# Reading a nanobody's interface with GrpE

An aspartate juts from a helix of the target, GrpE from Eubacteriales, offering negative charge beside a patch of hydrophobic side chains. Our binder is a nanobody modelled against this site.

Target sequence: MNLIGKWKVKELPVYPEPGKMIFVAVEDFPKYITDEDLLNDYMQQASFIYEFCEDGTVETMMPIPEEMMEKAKEQGAKIKGNYGVIDTTVWKEEDGKIFYDTKINGTVMDEPVSSFAEIKEAEDGTIRFNAGFTVLERV

Starting binder: QVQLQESGGGLVQAGGSLRLSCAASGSTFFIKVMGWYRQAPGKQRELVAVIYRESTKYADSVKGRFTISRDNAKNTVYLQMDSLRPEDTAVYYCNARPPVNPFLSYWGQGTQVTVSS

Modelled complex:
């Protein structure tokens, strides 16, 4: 399994009522999200690109509008084309499996547990990221 | 690459007031939800107040006494704490995140609030 390259958001969780979560494809957001401001926030987060790099990093990238590019650079953002890197984590291969660092630290019975989670590619070519809360597909 | 800096904590007598500030810096244009949490010694961190656009929510223990507000031009959220009680003593932490991804979440270093009787 080779995850190197760019991945785009296919689905995000939507909460149509308290205690209920469903995954909704980006093109279907307007069917489930009627509040205009919330819809815009969902569309912004769905515009993120996740790149698995050969150096063992996973970069979360957000498109930067041209009018905001100077401000992003002043704030120290790493720029890649018209994208800015807003978060970085790591991936590794162990025993033929690929893992990434979720950055979620915890314990079980007072013992630390690994923050790394396995990435599996589904039959449809998608992967789950962000503790399973983001469904990604190849760009 | 978001940094949060709290300020405004301190020592105050019961019945008094404090105003906490949390300034966000860095690439903040995707951060839409901001809030305050607190942690007293020996207790778990608990939500105090959260703001998303014009919508606010408060813990039951602080309703009517605490007010969260936001200055978008300064990327700053405030917590006005009135009628303070000794049980409000805690380290107060600022939190910021996008609305749909709680795992892309940023925390400040905390500011101590101590309420004496």

All structures and outcomes here come from computer prediction, not measurement. Numbering runs sequentially along each chain, without an antibody scheme.

That aspartate is target D41. The binder approaches with CDR1 (including positions 26–32), CDR2 (52 and 53) and CDR3 (98–106). Each candidate makes swaps in the baseline, the best binder so far.

## Candidate 1

Binder G26 hydrogen-bonds through its backbone to target Q75, and P98 rests on target Q45. Is G26→T/P98→A predicted to favour binding?

Yes, and it becomes the baseline. Both new residues only graze those partners, while binder V100 gains target D41 and L104 gains target F48. Removing proline may let CDR3 settle, though neither swap is tested alone.

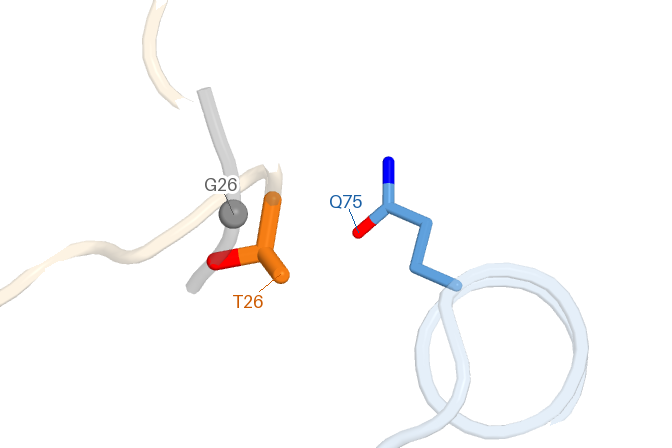
G26→T sits near target Q75, with the old side chain gray, the new orange and target residues blue. In every panel, a dashed line is a polar contact in that particular model; some don't hold up in repeat predictions, and the text doesn't count them.

## Candidate 2

Binder T26 grazes target Q75, while F30 lies against target M62 and I86. Does T26→Y/F30→W hurt predicted binding?

No, it is essentially unchanged, and the baseline stays. Y26 leans on Q75; W30 keeps both partners and adds target Q44. There seems to be room for larger rings, without evident benefit.

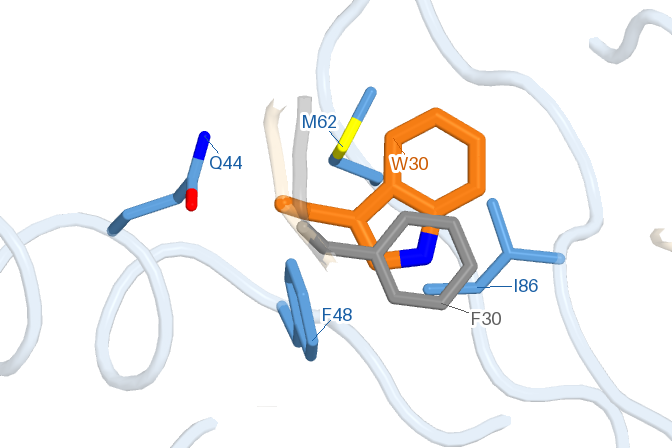
F30→W is shown with target Q44, F48, M62 and I86.

## Candidate 3

Besides F30, the binder has F103, touching target I104, N130, A131 and F133. Would F30→L/F103→L compromise the modelled hold?

Yes, severely, and no reliable pose emerges. Leucine is hydrophobic but lacks a ring's broad face, which either position might need.

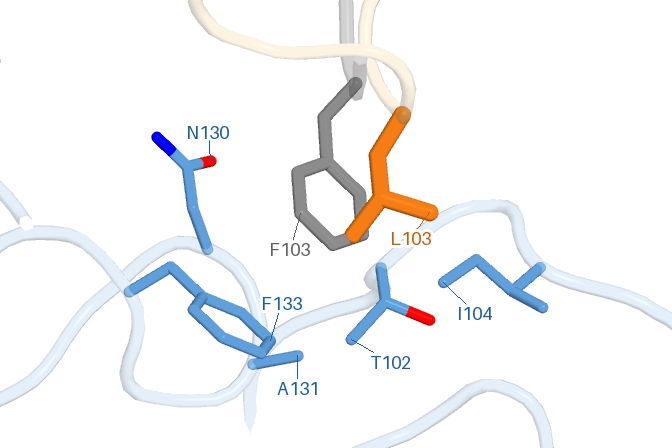
F103→L, overlaid on the earlier pose, faces target I104, N130, A131 and F133.

## Candidate 4

Binder L104 nestles against target F48 and D87, and F30 against target M62 and I86. Is F30→Y/L104→N favourable in the model?

No, strongly unfavourable, with no trustworthy placement. Both swaps bring polar groups toward hydrophobic surface, where shedding water may be costly.

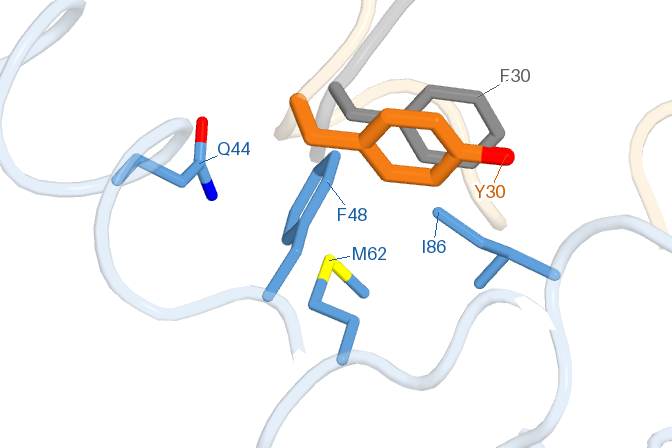
F30→Y appears among target Q44, F48, M62 and I86.

## Candidate 5

Binder S27 makes a backbone hydrogen bond to target Q75, and P99 touches target D41. Does S27→A/P99→A hurt predicted binding?

No, it helps, giving a new baseline. A27 keeps the bond and also presses against Q75, A99 still touches D41, and binder F29 reaches target I64. Neither the hydroxyl nor the rigid proline seems necessary.

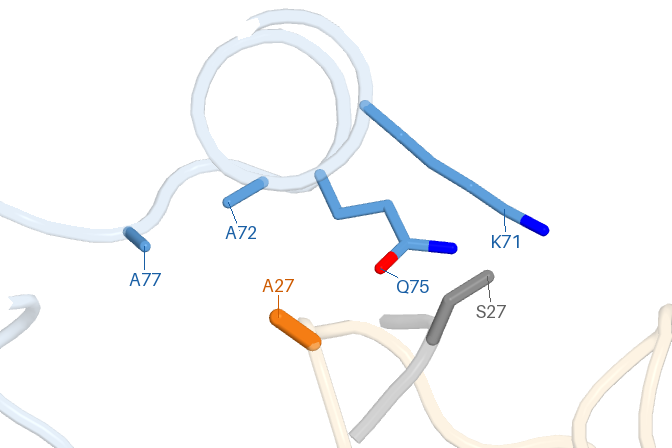
S27→A is drawn with target K71, A72, Q75 and A77.

## Candidate 6

Binder R53 forms a salt bridge with target D41 and contacts target D37; F30 covers target M62 and I86. Would F30→L/R53→W loosen the computed hold?

Yes, drastically, leaving the pose uncertain. Tryptophan cannot replace arginine's charge, but F30→L also appeared in candidate 3, so either could be responsible.

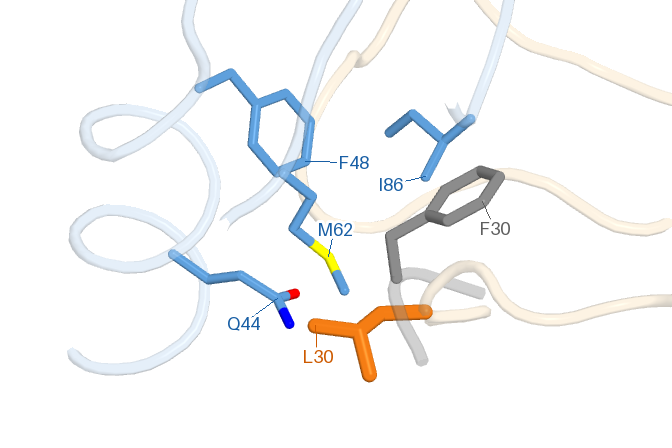
F30→L, overlaid on the earlier pose, faces target F48, M62 and I86.

## Candidate 7

Binder A27 touches target Q75, and F30 still meets target M62 and I86. Is A27→S/F30→V predicted to be favourable?

No, it is far worse and cannot be placed confidently. Serine at 27 served in earlier baselines, so suspicion falls on valine, probably too short to fill the ring's space.

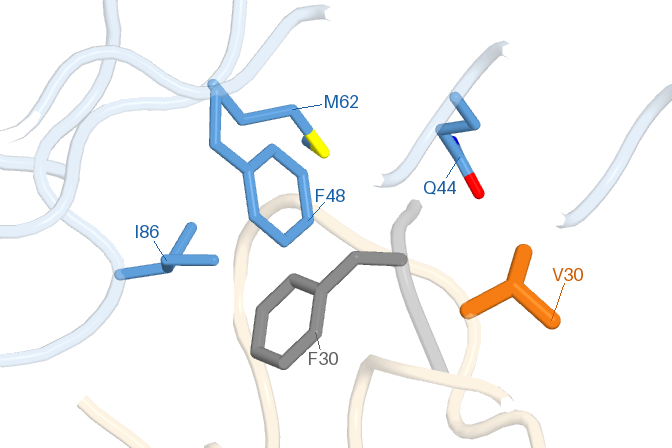
F30→V is shown beside target F48, M62 and I86.

## Candidate 8

Binder R53 engages target D37 and D41, and L104 meets target F48 and D87. Does R53→S/L104→Q hurt modelled binding?

Yes, badly, and no dependable pose remains. Losing a positive charge and making a hydrophobic contact polar are both plausible causes.

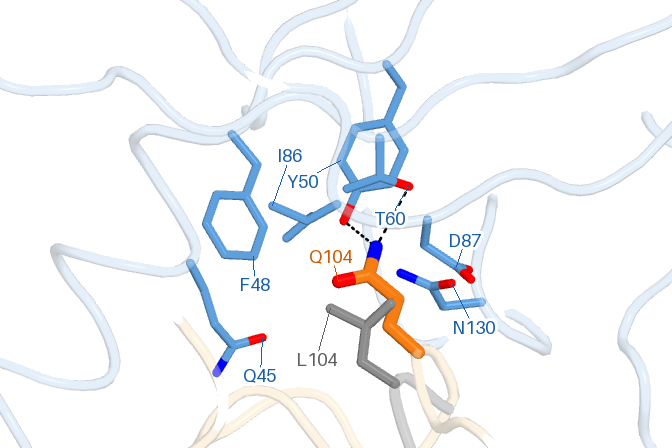
L104→Q appears with target F48, Y50, I86 and D87.

## Candidate 9

Binder T26 only brushes target Q75, and N101 lies against target Q45. Would T26→G/N101→Y compromise the predicted hold?

Unlikely: it tightens greatly, and this becomes the baseline. Y101 rests on target Y15, with a backbone hydrogen bond too, while G26 scarcely touches Q75. Hydrogen bonds also rearrange, with binder T28 now bonding to Q75 and K32 to target Q44. The new aromatic contact is the likelier explanation, though it is not isolated.

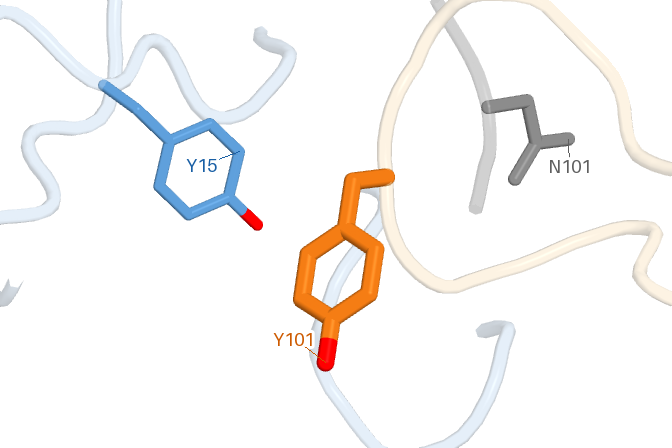
N101→Y is shown by target Y15, with the old binder overlaid on the new pose.

## Candidate 10

Binder F29 spans target M62, I64, A72 and Q75, while F103 now touches target N130. Is F29→L/F103→Y favourable in the model?

It is neutral, so the baseline stands. L29 meets target M62, M68 and A72, and Y103 keeps N130. Leucine apparently supplies enough hydrophobic surface at 29.

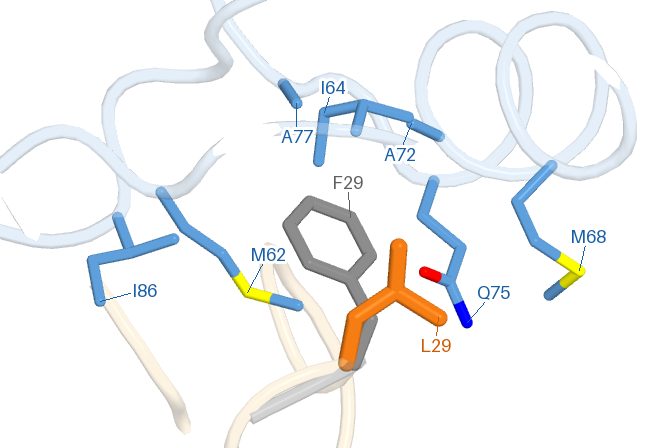
F29→L sits among target M62, I64, M68, A72 and Q75.

## Candidate 11

Binder V100 fits against target L12, P13, Y42 and Q45, and F29 occupies the patch around target M62. Does F29→W/V100→T hurt predicted binding?

Yes, greatly. W29 still finds target M62, I64 and I86, but T100 merely skims Y42. Threonine matches valine's shape, so its hydroxyl may be unwelcome here, though the bulkier tryptophan could also displace the loops.

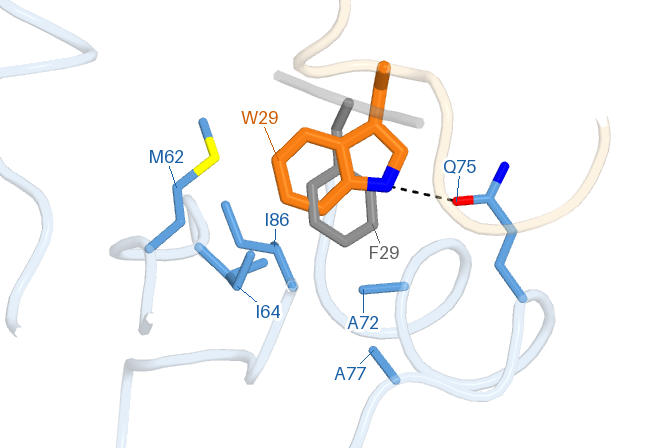
F29→W is drawn with target M62, I64, Q75 and I86.

## Candidate 12

Binder G26 skims target Q75, and R53 lies across target D37 and D41. Would G26→N/R53→W weaken the computed hold?

Yes, sharply, with no credible pose. This time F30 is intact, which adds to the suspicion that these acidic residues need arginine.

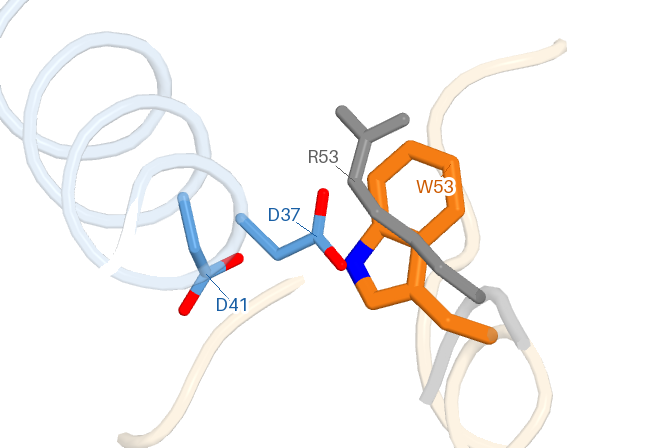
R53→W faces target D37 and D41.

## Candidate 13

Binder K32 and R53 both form salt bridges with target D41. Is K32→Y/R53→K predicted to favour binding?

No, it is much worse, and the placement is unreliable. Tyrosine removes a charge, while lysine keeps one but lacks arginine's reach and broad hydrogen-bonding tip. Either loss might matter.

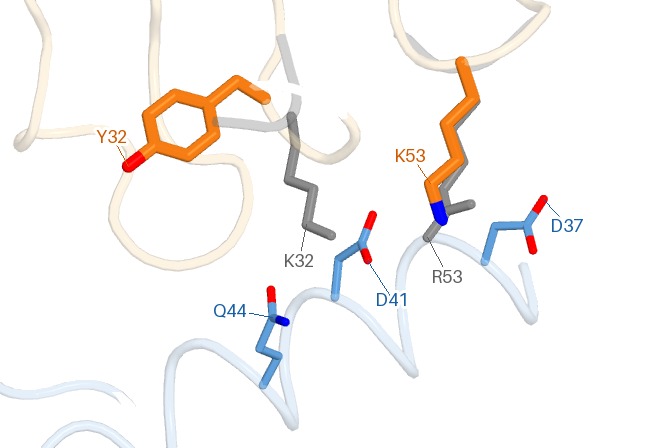
K32→Y/R53→K, overlaid on the earlier pose, faces target D37, D41 and Q44.

## Candidate 14

Binder F30 now rests on target F48 and I86, while K32 bonds to target D41 and Q44. Does F30→L/K32→Q hurt modelled binding?

Yes, heavily, and the pose shifts. L30 only brushes target Q45, and neutral Q32 touches D41 without a salt bridge. Binder T28 and F29 also lose target Q75, suggesting that CDR1 has lost its anchoring.

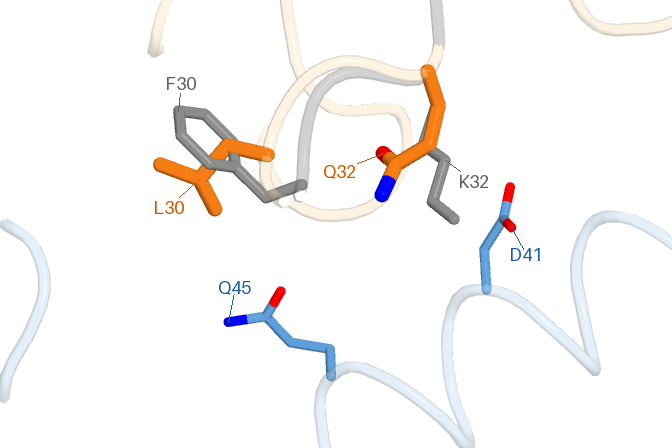
F30→L/K32→Q is shown by target D41 and Q45, with the old binder overlaid on the new pose.

## Candidate 15

Binder K32 pairs with target D41, and L104 touches target F48 and D87. Would K32→N/L104→A compromise the predicted hold?

Yes, severely, leaving no convincing pose. Both side chains shrink, probably sacrificing a salt bridge and hydrophobic contact together.

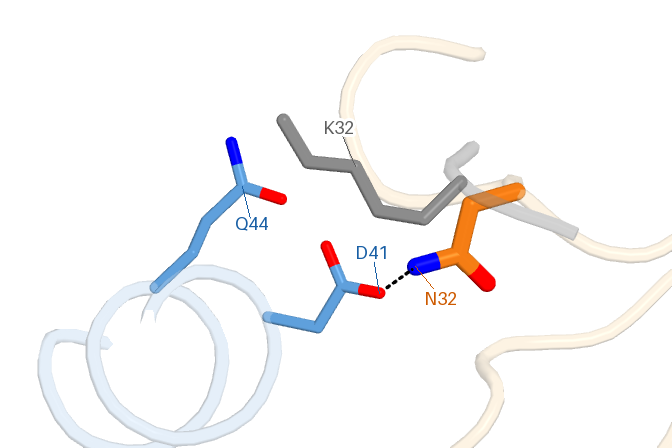
K32→N appears beside target D41 and Q44.

## Candidate 16

Binder K32 bonds to target D41 and Q44, and Y101 lies on target Y15. Is K32→R/Y101→N favourable in the model?

No, strongly unfavourable. R32 keeps the salt bridge but loses the Q44 bond, and N101 touches target N130 instead of Y15. This mirrors candidate 9 and supports tyrosine's importance, although arginine may contribute to the drop.

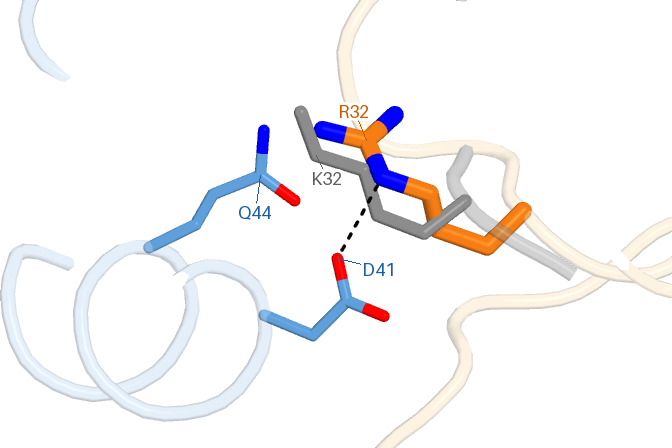
K32→R is drawn with target D41 and Q44.

## Candidate 17

Binder F30 and L104 both touch target F48. Does F30→S/L104→F hurt predicted binding?

Yes, greatly, and the pose is unresolved. Serine probably leaves a gap that a ring at 104 cannot make up for, and that ring may itself crowd the site.

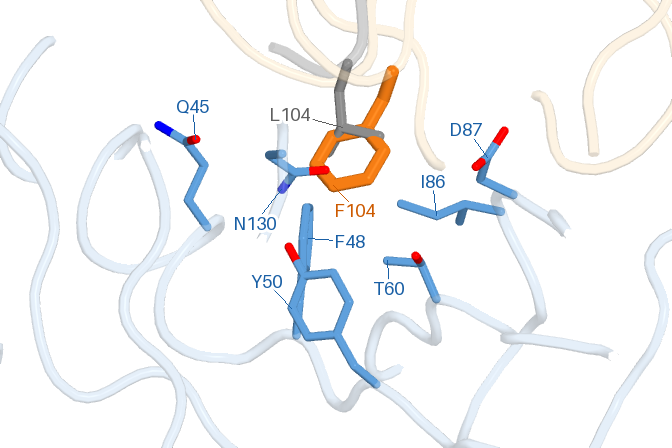
L104→F sits among target F48, Y50, I86 and D87.

## Candidate 18

Binder Y106 hydrogen-bonds to target D87, and G26 skims target Q75. Would G26→N/Y106→F loosen the computed hold?

Yes, clearly, so the baseline stays. N26 gains a backbone hydrogen bond with Q75, but F106 only grazes target I86 and D87. The missing hydroxyl is a plausible cause, though asparagine's effect is not separated.

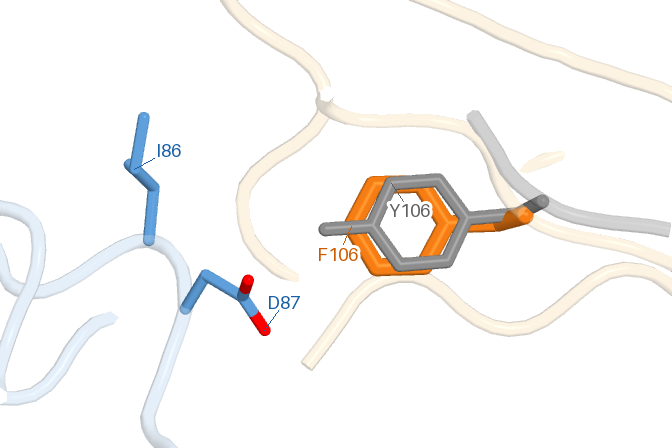
Y106→F is shown with target I86 and D87.

## What this target wants

Candidate 9 is the best overall, predicted to bind far better than the start. It carries S27→A/P98→A/P99→A/N101→Y, with glycine restored at 26.

Final binder: QVQLQESGGGLVQAGGSLRLSCAASGATFFIKVMGWYRQAPGKQRELVAVIYRESTKYADSVKGRFTISRDNAKNTVYLQMDSLRPEDTAVYYCNARAAVYPFLSYWGQGTQVTVSS

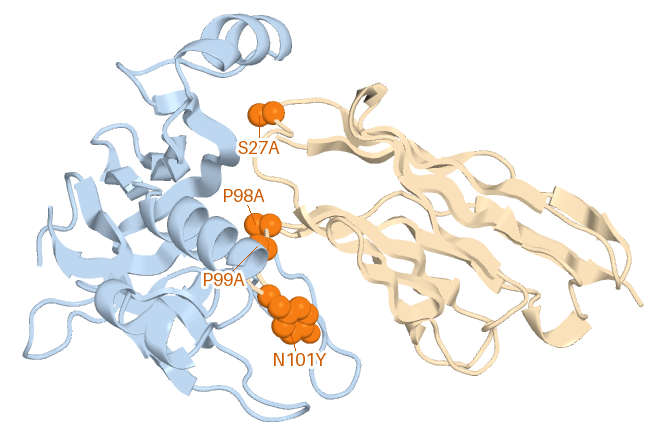
The final complex shows the target pale blue, the binder pale orange and the changed side chains as orange spheres.

The predictions favor positive charge at target D41, supplied by binder K32 and R53, with Y52 adding a hydrogen bond. They also favor hydrophobic coverage: binder F30 and L104 around target F48, V100 against target L12, P13 and Y42, and phenylalanine or leucine at 29 against target M62. Tyrosine suits binder 101, facing target Y15, and 106, where its hydroxyl reaches target D87. Alanine is accepted at binder 27, 98 and 99, and tyrosine at 103.

The models argue against smaller or more polar residues at binder 30, where tryptophan is the only replacement tolerated, against polarity at 100, and against replacing K32, R53 or L104. Because every swap came with another, these preferences remain inferences about each position.